# Fitting a minibinder to a strand of a DUF2283 protein

One tyrosine on the DUF2283 domain-containing protein from the FCB group serves its binder twice: its backbone pairs with a binder strand, and it also lies against a binder helix. Here we explore the site around it with a 77-residue minibinder. All structures and outcomes are computed predictions, and no binding was measured.

Target sequence: MKTVSLQITYRKGKPFAAYIYLSRRNGQKSVRTEAISEDFLIDYAQDETPLGIEIVSPGMVSIDEIQAVFDRLRISRPPRIELEPLKAA

Starting binder: PDKKRLVEILSKVGVKVREVRQVGGNLIVVVELPPEKRLEAMRLILEQAKGYNVNILFPPVGEKPPPLKHSLVDEDQ

Backbone model:
């Protein structure tokens, strides 16, 4: 069970944008991006494997909403502790 | 901020810094630590990097960092 990898941009100490890296096989690259809402963009590999979740405004979404994206993608939710930097300021 | 000083401060509290880069007003910091320590590391980095747009990458423990998502760095343009 892997810890999710996160990239978070902070401006003036507040989360401004974020990206959650999902599992990928070696060499997979994003070839298609889908805006599933105004808050979330999903990157997909050529074989339609979801590769990452871009969070447009981390301050405007809850951890529950983020975990619902995992449900939508049919992948296991990460523990909430792994997502806490997205809401900390 | 002085990148060497930032690495020293993080090292003293047990945060392994994989990379620190500065690109204009953006500071990019790649740190390896367990998920329960991410908040402490984030707080320390932000305190040392006041005035910067800070990009923190938390890679999986024991794995190579994924490539940086450049759109998050470029959002200041």

That tyrosine is target Y10. The binder's third strand forms backbone hydrogen bonds with target L6, I8 and Y10. Its second helix meets target Y10 and the stretch from I81 to A88, while its C-terminal loop crosses target Q7, Y19 and Y21. Each mutant is compared with the baseline, the best design so far, and every substitution is in the binder.

## The rim of the interface

N53D, in the third strand, is predicted to be neutral. Asparagine rests against target R11, and aspartate keeps that contact while adding a salt bridge. The cost of drawing charges out of water may offset their attraction. The baseline keeps N53.

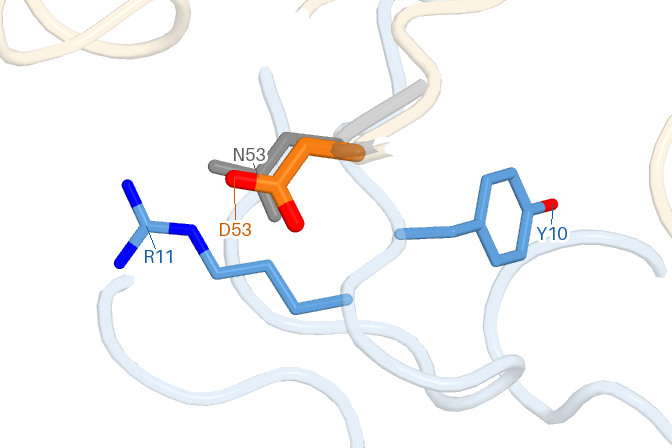
N53D beside target Y10 and R11, with the old side chain in gray, the new one in orange and target residues in blue. Each close-up shows one of several predicted models, with close polar atoms joined by dashes; the text counts only contacts that most of the models share.

E36N, in the second helix, scores level with the baseline. The shorter, uncharged asparagine reaches target I81 as glutamate does, suggesting that this hydrophobic neighbor has no use for the charge.

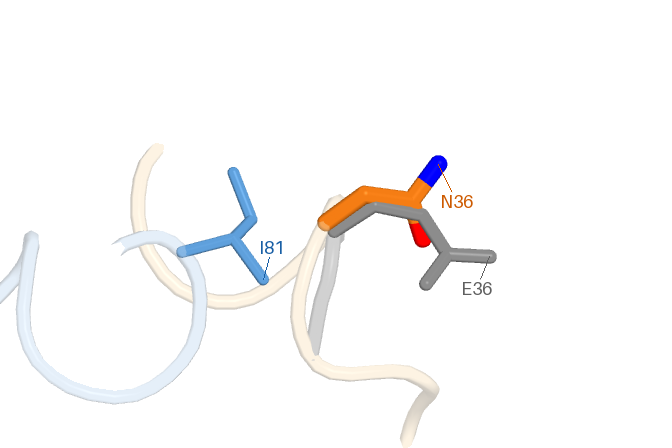
E36N beside target I81.

E36Q also makes no predicted difference. Glutamine only grazes target I81, so close packing here seems to contribute little. E36 stays.

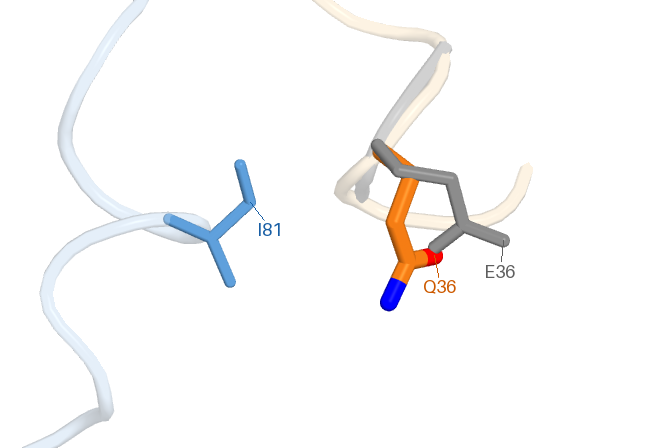
E36Q beside target I81.

E63D, in the C-terminal loop, is neutral by the score. Glutamate lies against target K2 in a salt bridge, whereas the shorter aspartate makes no lasting target contact. The bridge appears dispensable.

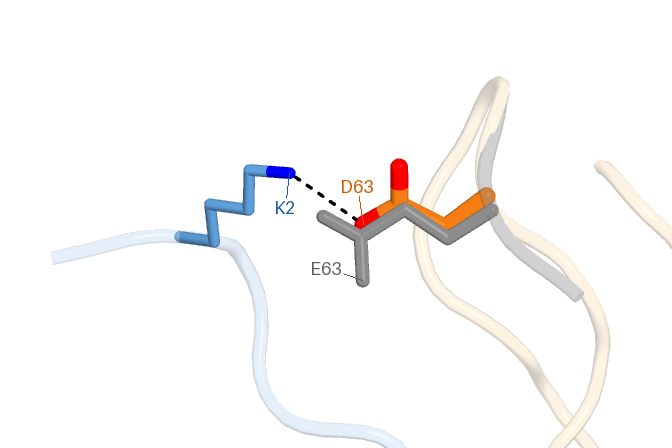
E63D with target K2.

P35Y, in the second helix, is predicted to impair binding. Proline sits against target T3 and E82, while tyrosine keeps E82 but trades T3 for I81. The compact proline may fit this corner better, or its rigidity may help position the helix. P35 is retained.

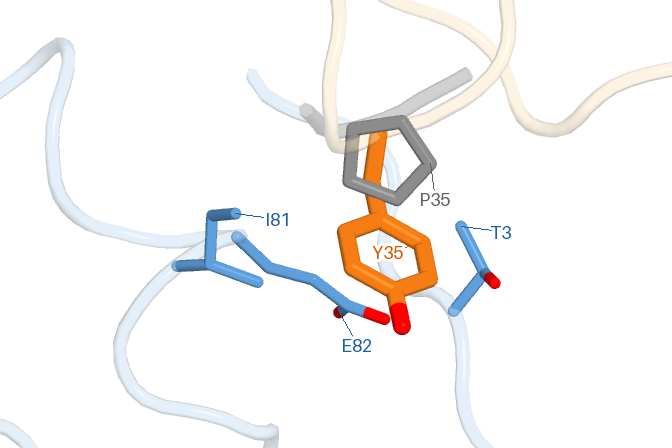
P35Y among target T3, I81 and E82.

E75Y, near the binder's C-terminus, scores about the same as the baseline. Glutamate has no stable partner, whereas tyrosine meets the aromatic target F16, and binder P35 picks up target I81. A contact from a possibly mobile tail may be worth little, and the substitution is set aside.

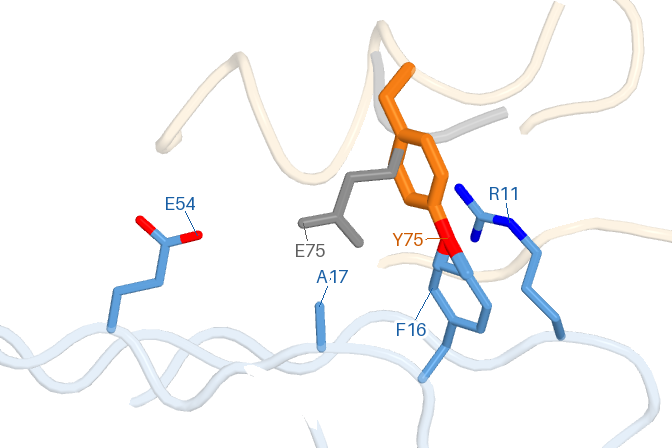
E75Y with target R11, F16, A17 and E54.

E63G is predicted to be neutral. Removing the side chain abolishes the salt bridge to target K2, and binder L57 also loses touch with target Y21. As with aspartate, the bridge seems unnecessary. The starting design remains the baseline.

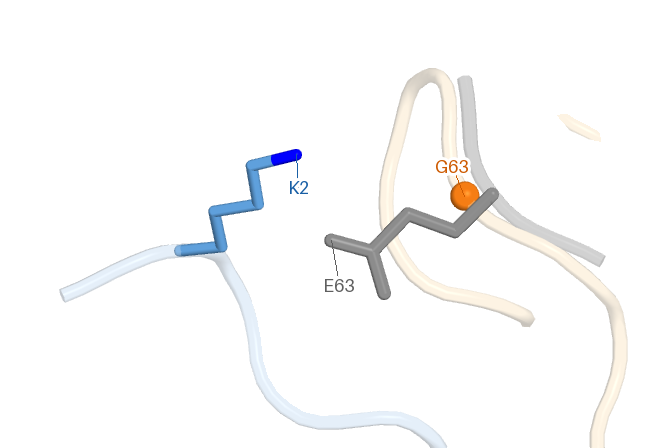
E63G with target K2.

## The helix face and the strands

M42A, in the second helix, is predicted to improve binding. Methionine lies against target Y10 and A88, whereas alanine merely brushes Y10. Lost contacts do not explain a gain, but the long side chain may crowd the interface or be costly to hold still. M42A enters the baseline.

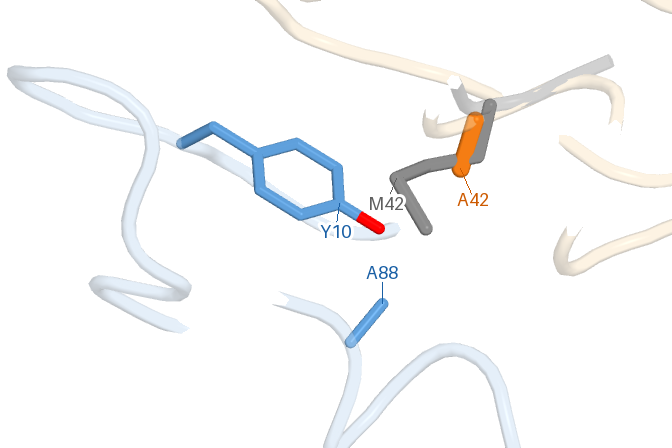
M42A with target Y10 and A88.

N53D, now alongside A42, is again neutral by the score. Aspartate once more adds a salt bridge to the existing contact with target R11, so this charge pair brings no predicted benefit in either background. N53 stays.

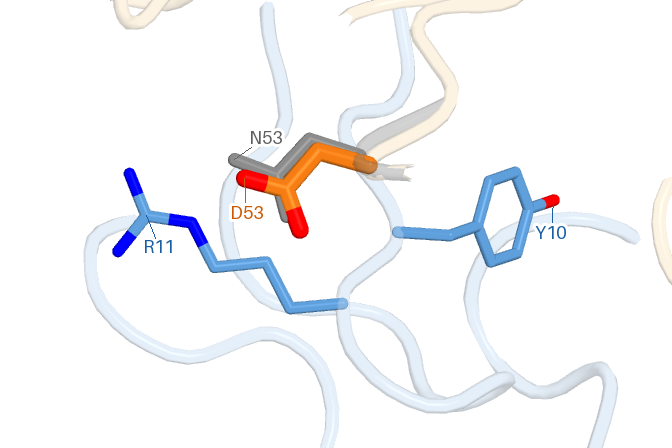
N53D beside target Y10 and R11.

R21K, in the binder's first strand, leaves the score essentially unchanged. Neither arginine nor lysine holds a contact with the target, and both are positive, so the interface probably senses little difference. The binder keeps R21.

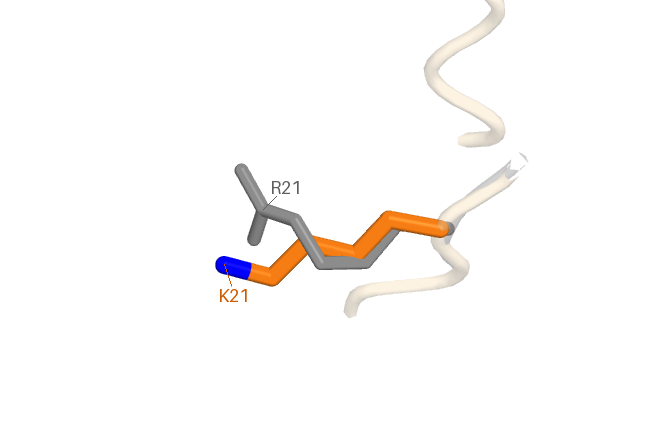
R21K, with no target residue near enough to draw.

P59F, in the third strand, gives a large predicted gain. Both side chains only skim target S5. Elsewhere, binder K69 gains packing against target Y21 and binder L72 loses target E54, shifts that hardly account for the result. Proline restricts the backbone and lacks an amide hydrogen, so replacing it may let the strand settle better. P59F joins M42A in the baseline.

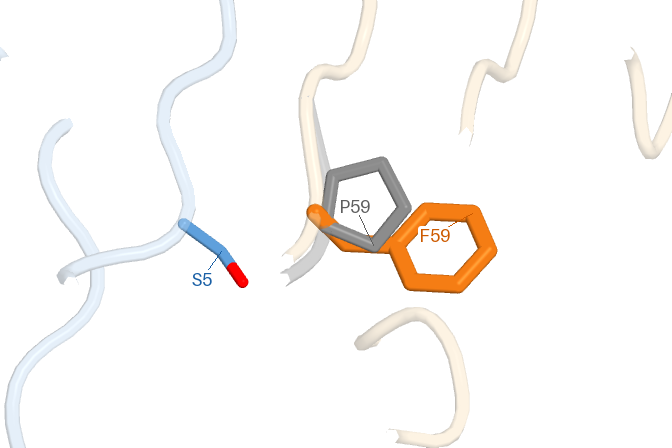
P59F beside target S5.

## The C-terminal loop and the pairing strand

L72F, in the loop, is predicted to be neutral. Both residues touch target A17 and A18. Phenylalanine adds target Y19 and E54 but gives up target Q7 and a backbone hydrogen bond to target T9, while binder E63 gains contact with target K2. These exchanges plausibly cancel, and L72 stays.

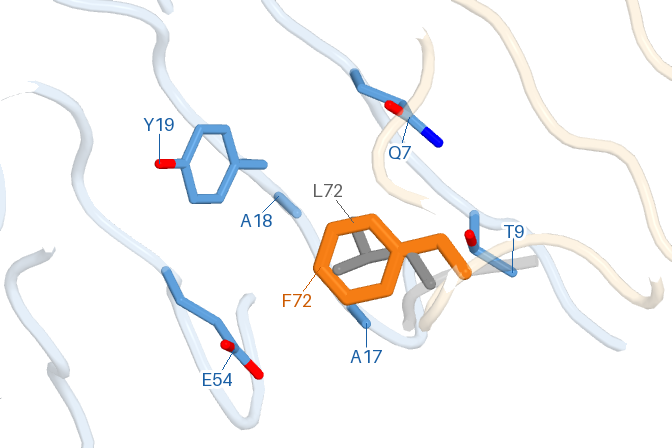
L72F among target Q7, T9, A17, A18, Y19 and E54.

K69Q, also in the loop, scores on a par with the baseline. Glutamine loses the salt bridge to target D43 but preserves the backbone hydrogen bonds to target Q7 and Y21 and the packing against target Y19 and Y21. Those shared contacts may matter more than charge. K69 is kept.

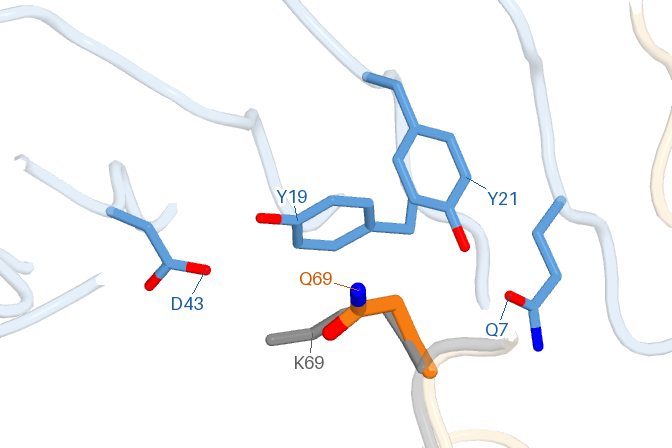
K69Q among target Q7, Y19, Y21 and D43.

F59N brings neither a predicted gain nor a loss. Asparagine hydrogen-bonds to target S5, which phenylalanine scarcely reaches. Binder R38 also gains packing with target E82, and binder L68 with target Q7. Since a small polar residue matches a large aromatic one, the earlier gain probably comes from removing proline. F59 remains.

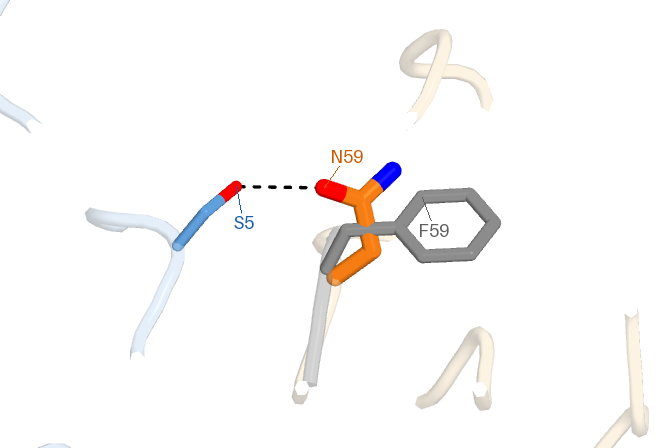
F59N beside target S5.

N55T, in the third strand, is neutral by the score. Threonine, whose branched side chain generally suits strands, retains the hydrogen bond to target T9 and adds contact with target Q7. Binder R38 and L72 gain packing with target E82 and E54 respectively, while binder N53 and K69 lose theirs with target R11 and Y21. The trade appears even, and N55 stays.

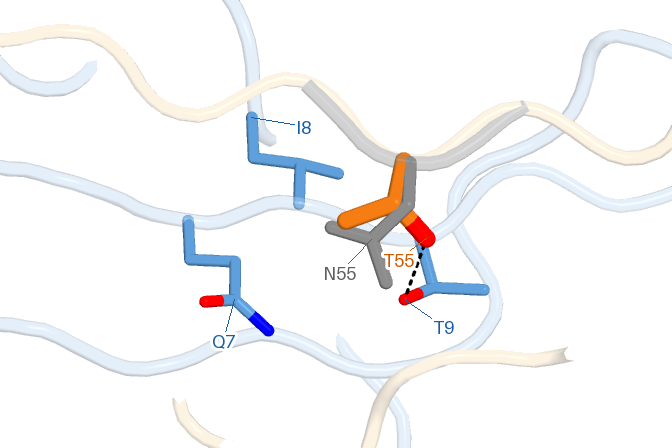
N55T with target Q7, I8 and T9.

P66R, in the loop, has no clear predicted effect. Proline rests on target S5 and Y21. Arginine leaves S5, keeps Y21, hydrogen-bonds to the backbone of target L22 and lies against target R24. Repulsion between the arginines may offset the new bond, and P66 is retained.

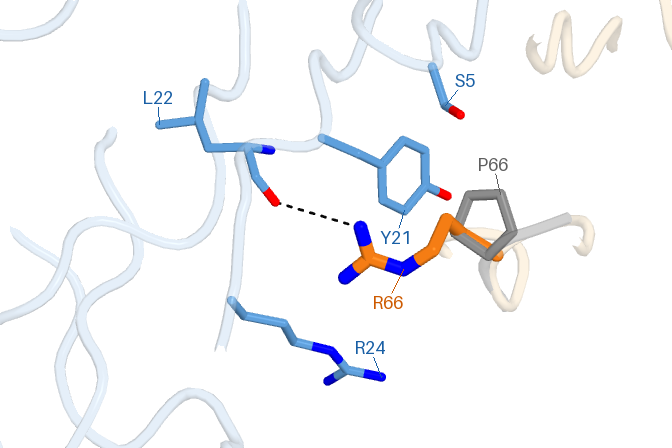
P66R among target S5, Y21, L22 and R24.

## The whole interface

The best design is M42A/P59F, which scores far above the starting binder.

Final sequence: PDKKRLVEILSKVGVKVREVRQVGGNLIVVVELPPEKRLEAARLILEQAKGYNVNILFFPVGEKPPPLKHSLVDEDQ

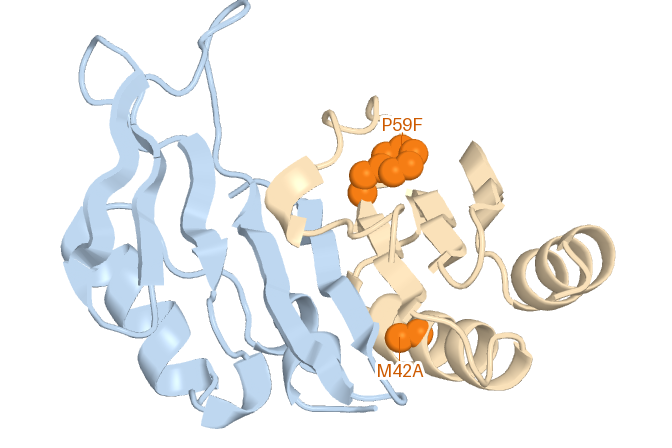
The final complex, with the target in pale blue, the binder in pale orange and side chains that differ from the start as orange spheres.

The modelled interface rests on binder V54, I56 and F58 pairing with the backbone of target Y10, I8 and L6. Hydrophobic binder residues L39, L46, I56 and F58 cover target L6, I8, Y10, P85 and A88, and binder R38 hydrogen-bonds to the backbone of target V4 and E82. These positions are not varied, so their importance is inferred from structure alone.

Around that core, the predictions favor small alanine over methionine at binder position 42, facing target Y10, and a replacement for proline at 59, where phenylalanine and asparagine do similarly well. Position 55 accepts asparagine or threonine as a hydrogen-bond partner for target T9. In the loop, lysine or glutamine at 69 can lie against the target's tyrosines, and leucine or phenylalanine at 72 against its alanines.

Proline needs judging site by site, since the predictions prefer it at binder position 35, where tyrosine is best avoided. They give little reason to pursue salt bridges to target K2, R11 or D43, or to assume that extra contacts make a better design.